The target is a thermonuclease family protein from Rhodospirillales; the sequence used here may be a single domain of it.

Target sequence: MLSLPAQGDVIGDARVLDGDTIDVAGERIRLHGIDAPEKRQTCTVAGVGYDCGKNATRILTGVIDGREVTCKGNKRDRYGRLIAVCYVGDENVNAEMVREGWALAYRRYAKDYVRQESEARAAGSGVWRGEFVEPWVWRRRGRSAH

Starting minibinder: NEEIEEIKEEIVEEIIKEAEPKLSEEELEELRKEIEKELEDFLKAFKIKYNLDPLRTFMRLFAKGVKYEFIAKR

Here is the predicted structure of the unmutated complex.
Amino acid sequence: MLSLPAQGDVIGDARVLDGDTIDVAGERIRLHGIDAPEKRQTCTVAGVGYDCGKNATRILTGVIDGREVTCKGNKRDRYGRLIAVCYVGDENVNAEMVREGWALAYRRYAKDYVRQESEARAAGSGVWRGEFVEPWVWRRRGRSAH
Amino acid sequence: NEEIEEIKEEIVEEIIKEAEPKLSEEELEELRKEIEKELEDFLKAFKIKYNLDPLRTFMRLFAKGVKYEFIAKR
Repeated sequence: MLSLPAQGDVIGDARVLDGDTIDVAGERIRLHGIDAPEKRQTCTVAGVGYDCGKNATRILTGVIDGREVTCKGNKRDRYGRLIAVCYVGDENVNAEMVREGWALAYRRYAKDYVRQESEARAAGSGVWRGEFVEPWVWRRRGRSAH
Repeated sequence: NEEIEEIKEEIVEEIIKEAEPKLSEEELEELRKEIEKELEDFLKAFKIKYNLDPLRTFMRLFAKGVKYEFIAKR
């Protein structure tokens, strides 16, 4: 059992905000080590656009499927979000998002999910099926568009 | 592709059964139509050439997401 509750864990029902952000028990959670397409981000398959941010959000919602979430973490980012690894039962939600190709391994901060990313890329899962801008690049373009 | 349609039908029925305890017959029919529409819209947009195993998992997670969103709005 990799996800047994411990003192200090954040436990409860989740509200999914986007592909790497949830609210649990009054805490805003940033899923550690992954970066999903931004809420409004689009991607392409053979030049045909689709809402990959919306899909990532929906997939995270489906991974959780209304089950109780246990989030483990003790650091906050500059926005006050708890940076955490989250579980439904003994399933690692962060890893599942990467394995399914709906989040990238965020190697700048952690190497935890590089293998899952390699698996998703090899299988052509999620965004790896087509073309996409890395979410961190997408965010920078939005901030510097002026 | 008839294989994709069979997978879609299997998944829709699976999700409808999961939702039966929480929804009326009328709501279940609305949910069925929503899942079918959302999956069909996605599949039509891509003309997908792929390994069926990743697609099956995607469709299941996607449909669970649609179900949850539908229930949460009620």

The target's site includes a helix bearing Asn55, Arg58, Ile59 and Thr61, followed by a loop with Asp65. Nearby lie the strand residues Val45 and Tyr50, along with Glu100, Trp102 and the stretch from Ala123 to Arg129. The binder meets this surface mainly with its second and third helices.

All structures and changes in binding described here come from computation, not experiment. Each variant mutates the binder and is compared with its parent, the best design up to that point.

## Variant 1: A45V

Ala45, in the binder's second helix, only grazes the target's Val48. With valine there, the model finds the design far more likely to bind, and it becomes the parent. The new side chain packs against the target's Val45 and Tyr50, probably covering a nonpolar patch that alanine is too short to reach. Elsewhere, binder Lys47 gains a backbone hydrogen bond with target Arg129, while binder Thr57 eases away from target Glu100.

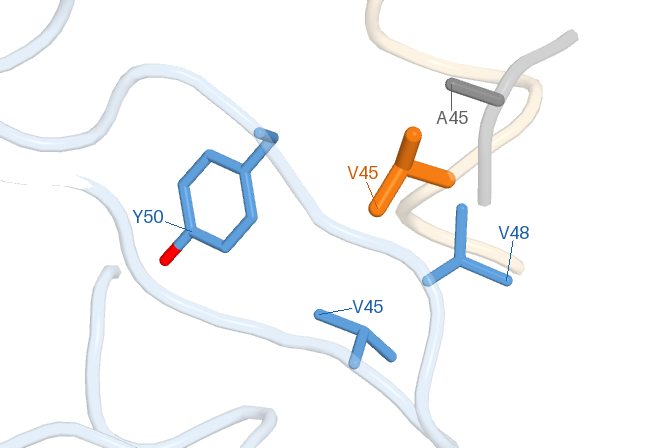
A45V beside target Val45, Val48 and Tyr50, with the old side chain gray, the new one orange and target residues blue. Dashes in these pictures mark polar contacts in a single prediction; the description keeps to bonds found in a majority of the models.

## Variant 2: F42G, V45A, T57D, K67E

Binder Phe42 rests on the target's Tyr50, Asn55 and Trp102, and binder Val45 on its Val45 and Tyr50. In the third helix, Thr57 brushes target Glu100 and Lys67 pairs with target Asp65.

Predicted binding becomes much less likely, and the parent stays. No reliable pose emerges. Undoing the valine probably hurts, given the previous result, but the variant also removes an aromatic ring and puts acids near two target carboxylates.

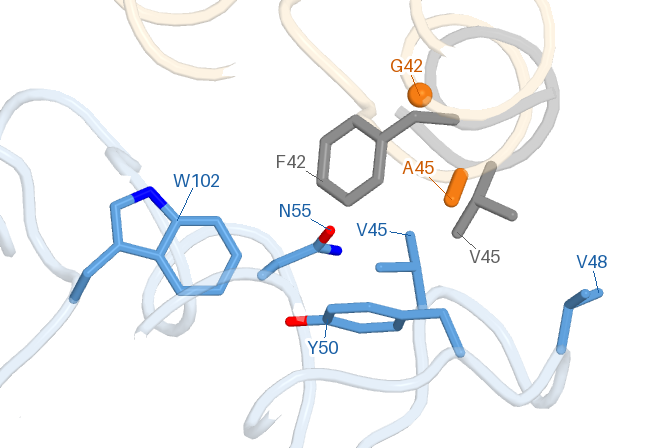
F42G and V45A laid onto the parent's pose, near target Val45, Tyr50, Asn55 and Trp102.

## Variant 3: F46S, L61T, K64L, E69R

The binder's Phe46 contacts target Val45, Tyr50, Trp102 and Arg129, and its Leu61 lies against target Ile59, Val63 and Glu100. Binder Lys64 and Glu69 form salt bridges to target Asp65 and Arg58, respectively.

This variant is far less likely to bind, by the model, and is discarded. Its position on the target is uncertain. Smaller polar groups presumably cover less nonpolar surface, and both salt bridges become impossible, but these effects cannot be separated.

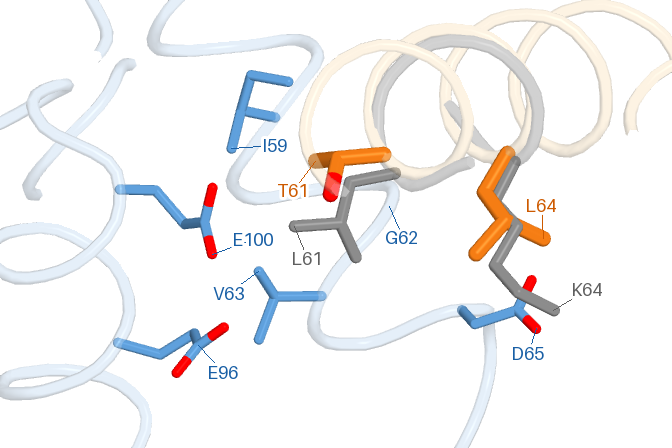
L61T and K64L superimposed on the parent's pose, near target Ile59, Val63, Asp65 and Glu100.

## Variant 4: E38D, K64R, G65N, E69A

Binder Glu38 and Glu69 both pair with target Arg58, and binder Lys64 with target Asp65. The binder's Gly65 lightly touches target Arg58, Thr61 and Gly62.

The computed likelihood of binding falls steeply, so the parent is kept. The model cannot place the variant with confidence. Two mutations preserve charge, but asparagine may crowd a spot where the helices approach closely, and alanine cannot pair with arginine. No single cause is isolated.

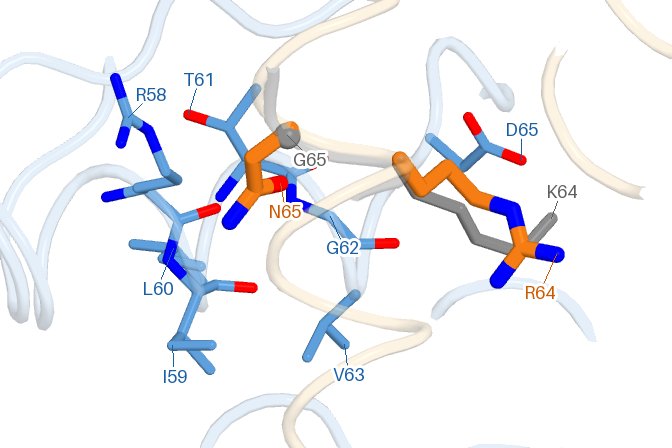
G65N and K64R laid onto the parent's pose, beside target Arg58, Thr61, Gly62 and Asp65.

## Variant 5: Y68Q

Tyr68, in the binder's third helix, leans on target Thr61 and Gly66. Glutamine makes the design more likely to bind, by the model, and is carried forward. It still touches Thr61 and now packs against and hydrogen-bonds to target Asp65. A flexible amide seems to suit this acidic loop better than an aromatic ring.

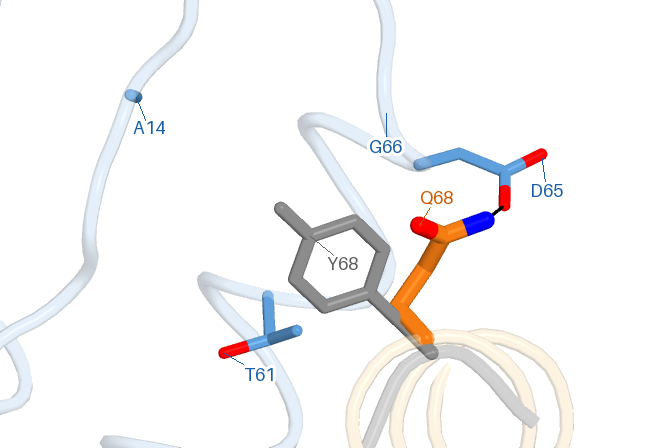
Y68Q among target Thr61, Asp65 and Gly66.

## Variant 6: E38A

Glu38 reaches from the binder's second helix to form a salt bridge with target Arg58. Trimming it to alanine leaves the design about as likely to bind in the model, and the parent stands. Alanine hardly reaches the arginine, so the bridge appears dispensable, perhaps because binder Glu69 offers another partner.

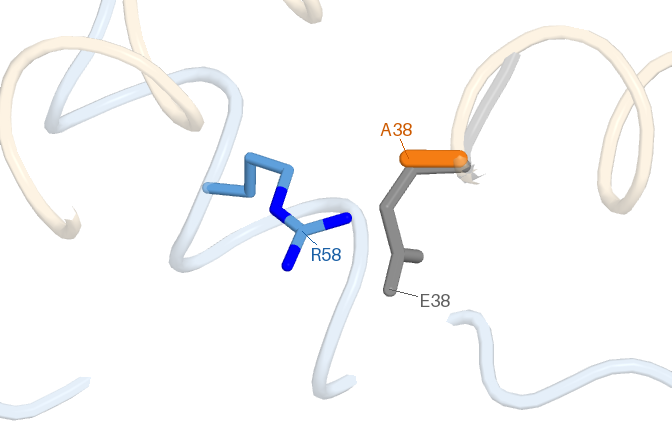
E38A opposite target Arg58.

## Variant 7: F46I

The ring of binder Phe46 spans target Val45, Tyr50, Trp102 and Arg129. With isoleucine, predicted binding is essentially unchanged, and the mutation is not kept. Only the packing against Arg129 survives. The contacts do not explain why losing the rest costs so little, but an aromatic ring seems optional.

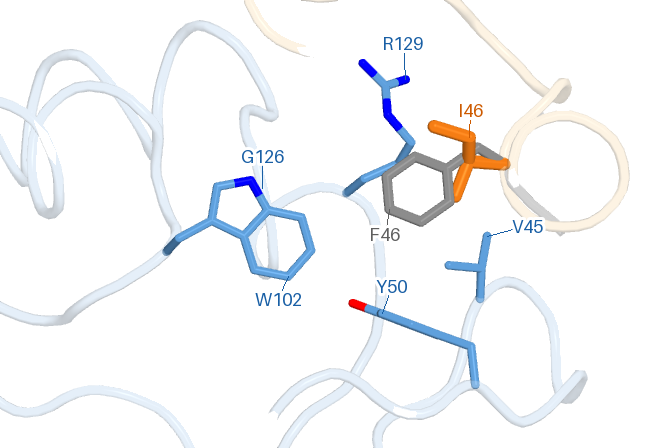
F46I near target Val45, Tyr50, Trp102 and Arg129.

## Variant 8: E38Q

Here binder Glu38, the partner of target Arg58, loses its charge but keeps its length. The model sees no real difference in the likelihood of binding, so glutamate remains. Glutamine hydrogen-bonds to the arginine, and binder Pro54 settles against target Ser125. Since alanine does about as well, neither charge nor hydrogen bonding looks important at position 38.

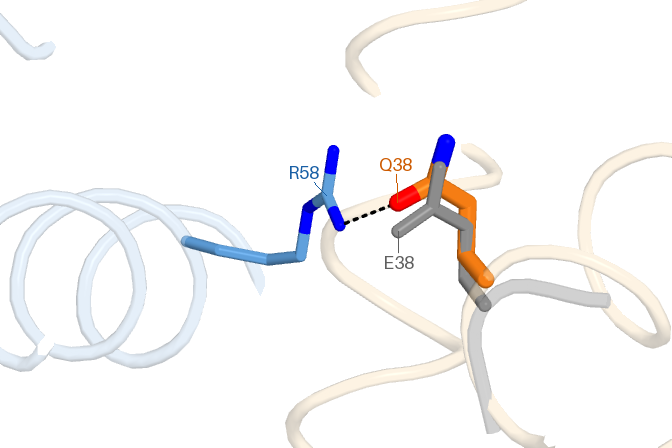
E38Q facing target Arg58.

## Variant 9: E18H, F46E, P54Y, Q68K

Binder Glu18, in the first helix, sits near the like charge of target Asp65, to which binder Gln68 hydrogen-bonds. The binder's Phe46 covers the patch around target Tyr50 and Trp102, and its Pro54 skims target Ala123 and Ser125.

By the model, the combination is much less likely to bind, and it is dropped. His18 makes no lasting contact, Glu46 forms a salt bridge with target Arg129, Tyr54 packs on target Ala123, and Lys68 touches target Thr61 without the bond to Asp65. That lost bond and a charge beside nonpolar surface are plausible costs, though neither is tested alone.

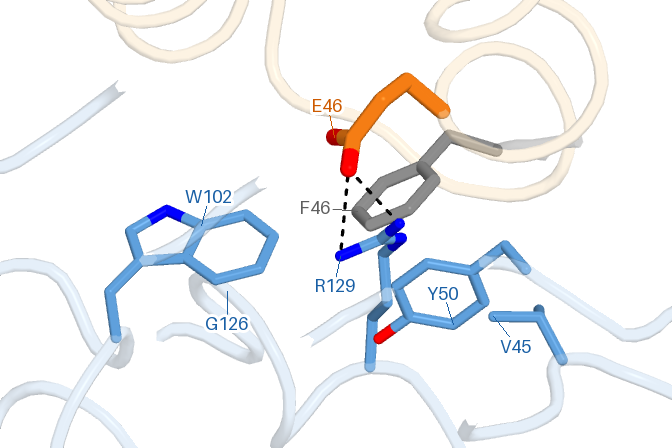
F46E beside target Val45, Tyr50, Trp102 and Arg129.

## Variant 10: F58Y

Phe58, in the binder's third helix, packs against target Ile59 and Trp102. Adding a hydroxyl leaves the predicted chance of binding about level, and the parent is retained. Tyrosine instead hydrogen-bonds to target Ser125 and to the backbone of target Glu100 and Gly126. These bonds may merely offset lost packing, which includes binder Phe42 against target Tyr50.

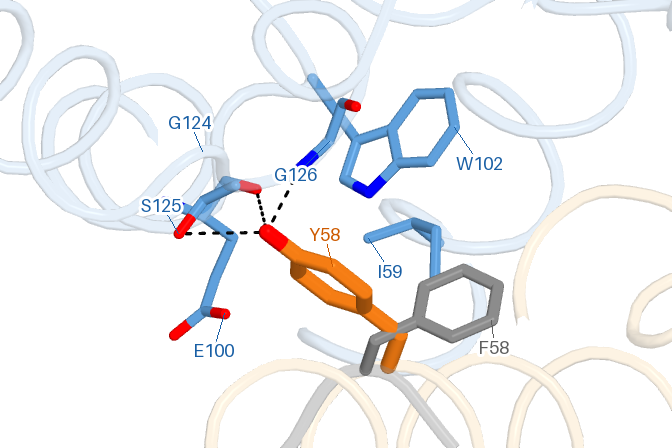
F58Y among target Ile59, Glu100, Trp102, Ser125 and Gly126.

## Variant 11: E69Q

Binder Glu69 lies against target Arg58 and forms a salt bridge with it. The glutamine variant is about as likely to bind, by the model, and is set aside. A hydrogen bond replaces the bridge, suggesting that a neutral polar partner suffices while binder Glu38 still supplies a charge.

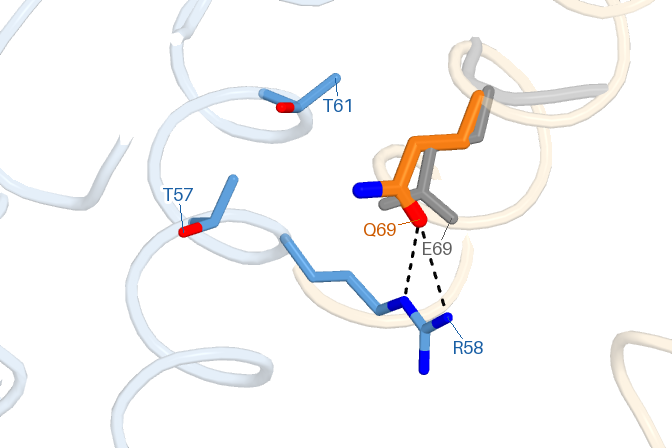
E69Q beside target Arg58 and Thr61.

## Variant 12: E2P, P54Q, V66L

Binder Glu2 has no steady contact with the target. Pro54, early in the binder's third helix, grazes target Ala123 and Ser125, and binder Val66 packs on target Arg58.

Together the mutations make binding more likely in the model, giving a new parent. Gln54 hydrogen-bonds to the backbone of target Ala123 and to Ser125, Leu66 stays against Arg58, and Pro2 remains clear of the target. The new bonds or the longer leucine could be responsible, but the credit cannot be divided.

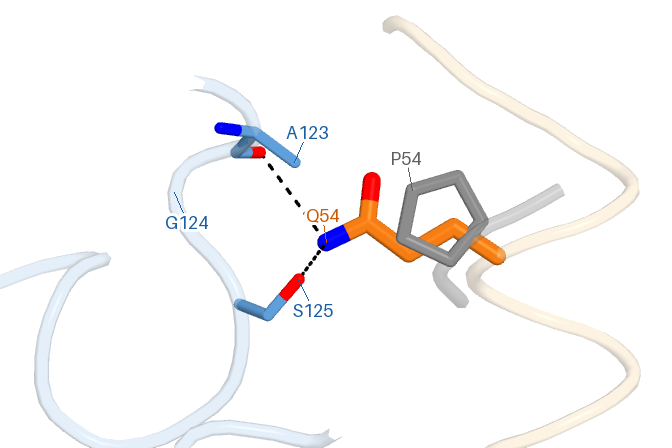
P54Q beside target Ala123, Gly124 and Ser125.

## Variant 13: K73R

Lys73, near the binder's C-terminus, makes no persistent target contact. Arginine has no appreciable effect on predicted binding and is not adopted. It too stays off the interface, so exchanging one positive charge for another probably alters little.

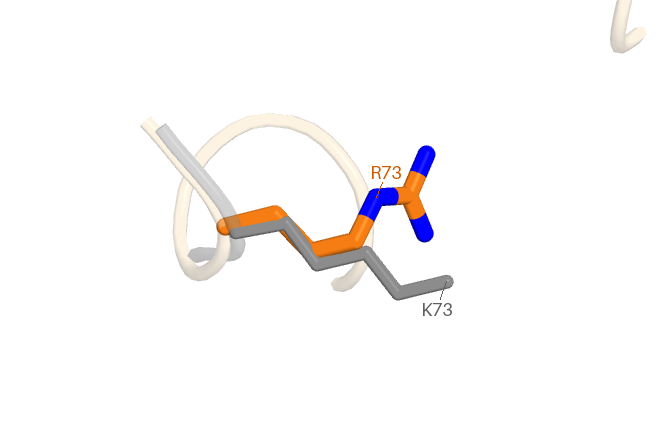
K73R, with no target residue close enough to be drawn.

## Variant 14: E26A, K49H, F58T, F62L

Neither Glu26 nor Lys49, both in the binder's second helix, holds a steady target contact in this parent. Binder Phe58 lies on target Ile59 and Trp102, and binder Phe62 on target Arg58 and Ile59.

The model rates this variant more likely to bind, and all four mutations are kept. His49 packs against target Val45 and Arg129, Leu62 preserves the contacts of the ring it replaces, Thr58 only brushes its neighbors, and Ala26 remains away from the target. The histidine's packing may help, or smaller side chains may let the third helix seat better; neither idea is tested separately.

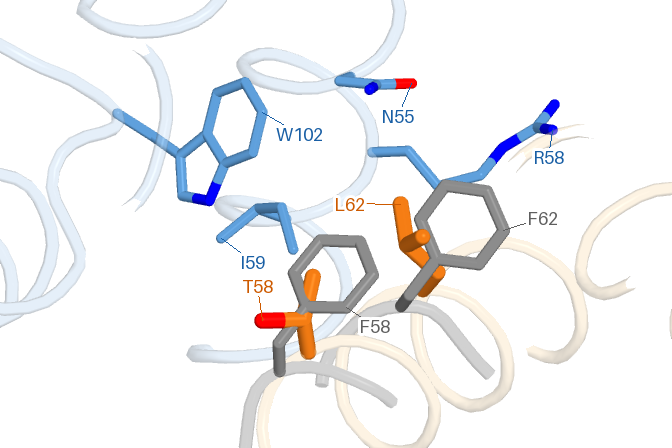
F62L and F58T near target Asn55, Arg58, Ile59 and Trp102.

## Variant 15: Q54L

Binder Gln54 now hydrogen-bonds to the backbone of target Ala123 and to target Arg129. Leucine is neither clearly more nor less likely to bind, by the model, so glutamine stays. The leucine packs against target Ser125 instead. The hydrogen bonds thus appear replaceable, which cautions against crediting them for the gain in variant 12.

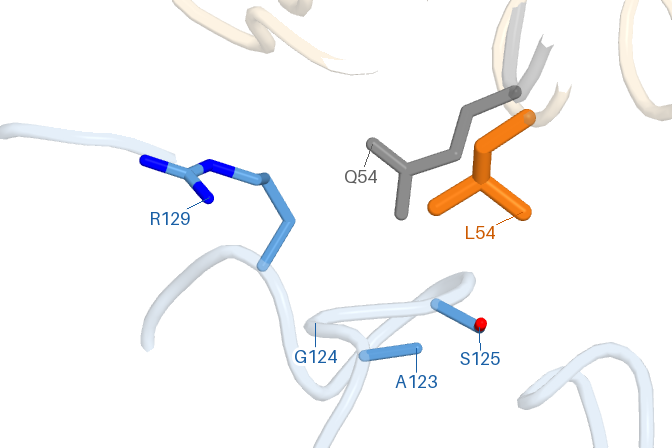
Q54L near target Ala123, Ser125 and Arg129.

## Variant 16: G65Q, L66A, Q68L

The binder's Gly65 barely meets target Arg58, Thr61 and Gly62. Binder Leu66 packs on Arg58, and binder Gln68 hydrogen-bonds to target Asp65.

Binding becomes far less likely in the prediction, and the parent holds. Gln65 presses on Arg58 and Thr61, Ala66 loses contact, and Leu68 touches target Asp65 and Gly66 without hydrogen bonding. Farther off, binder Tyr50 and Gln54 lose their bonds to the target's backbone. Bulk at position 65 may displace the helix, though the other two mutations could matter as much.

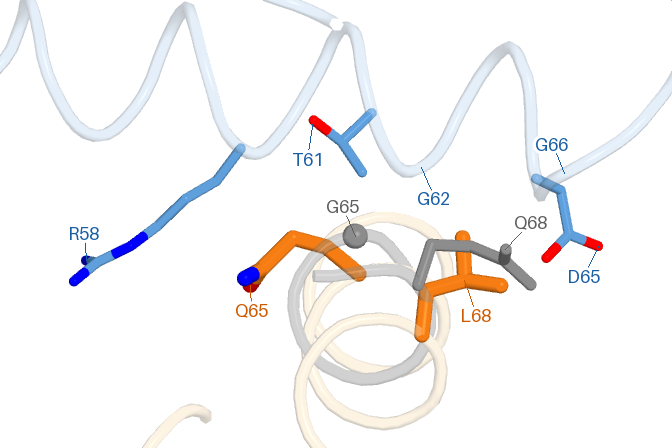
Q68L and G65Q along target Arg58, Thr61, Gly62, Asp65 and Gly66.

## What the target asks of a binder

The best design is variant 14, which has a confidently modelled interface and is predicted to be far more likely to bind than the starting design. It carries E2P, E26A, A45V, K49H, P54Q, F58T, F62L, V66L and Y68Q.

Final sequence: NPEIEEIKEEIVEEIIKEAEPKLSEAELEELRKEIEKELEDFLKVFKIHYNLDQLRTTMRLLAKGLKQEFIAKR

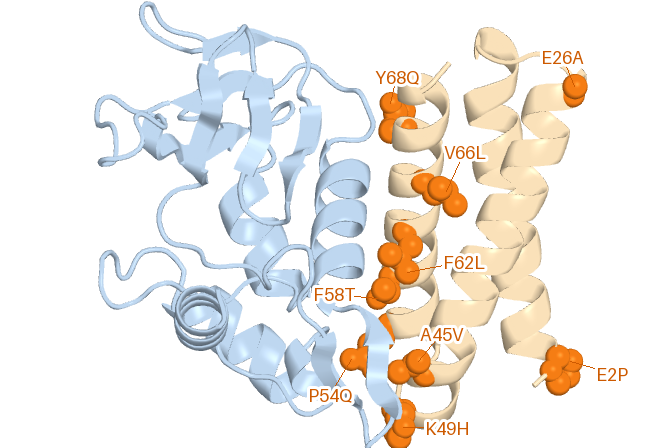
The final complex, with the target pale blue, the binder pale orange and side chains that differ from the start as orange spheres.

The predictions most clearly favor valine over alanine at binder position 45, covering target Val45 and Tyr50, and glutamine over tyrosine at 68, hydrogen-bonding to target Asp65. Around these, the favored design has a nonpolar side chain at 46, where phenylalanine and isoleucine both serve, and His49 against target Val45 and Arg129. Its leucines at 61, 62 and 66 cover target Ile59, Val63 and Arg58, while its Lys64 and Lys67 pair with target Asp65.

The model is more permissive elsewhere. Either of the binder's acids at 38 and 69 can be neutralized singly, position 54 accepts glutamine or leucine, and 58 need not be aromatic.

The warnings are less certain, because each comes from combined mutations. The predictions disfavor variants that enlarge binder Gly65, strip side chains from 42 or 66, put serine or glutamate at 46 or threonine at 61, reverse the charges facing target Arg58 and Asp65, or replace the amide at 68 with lysine or leucine.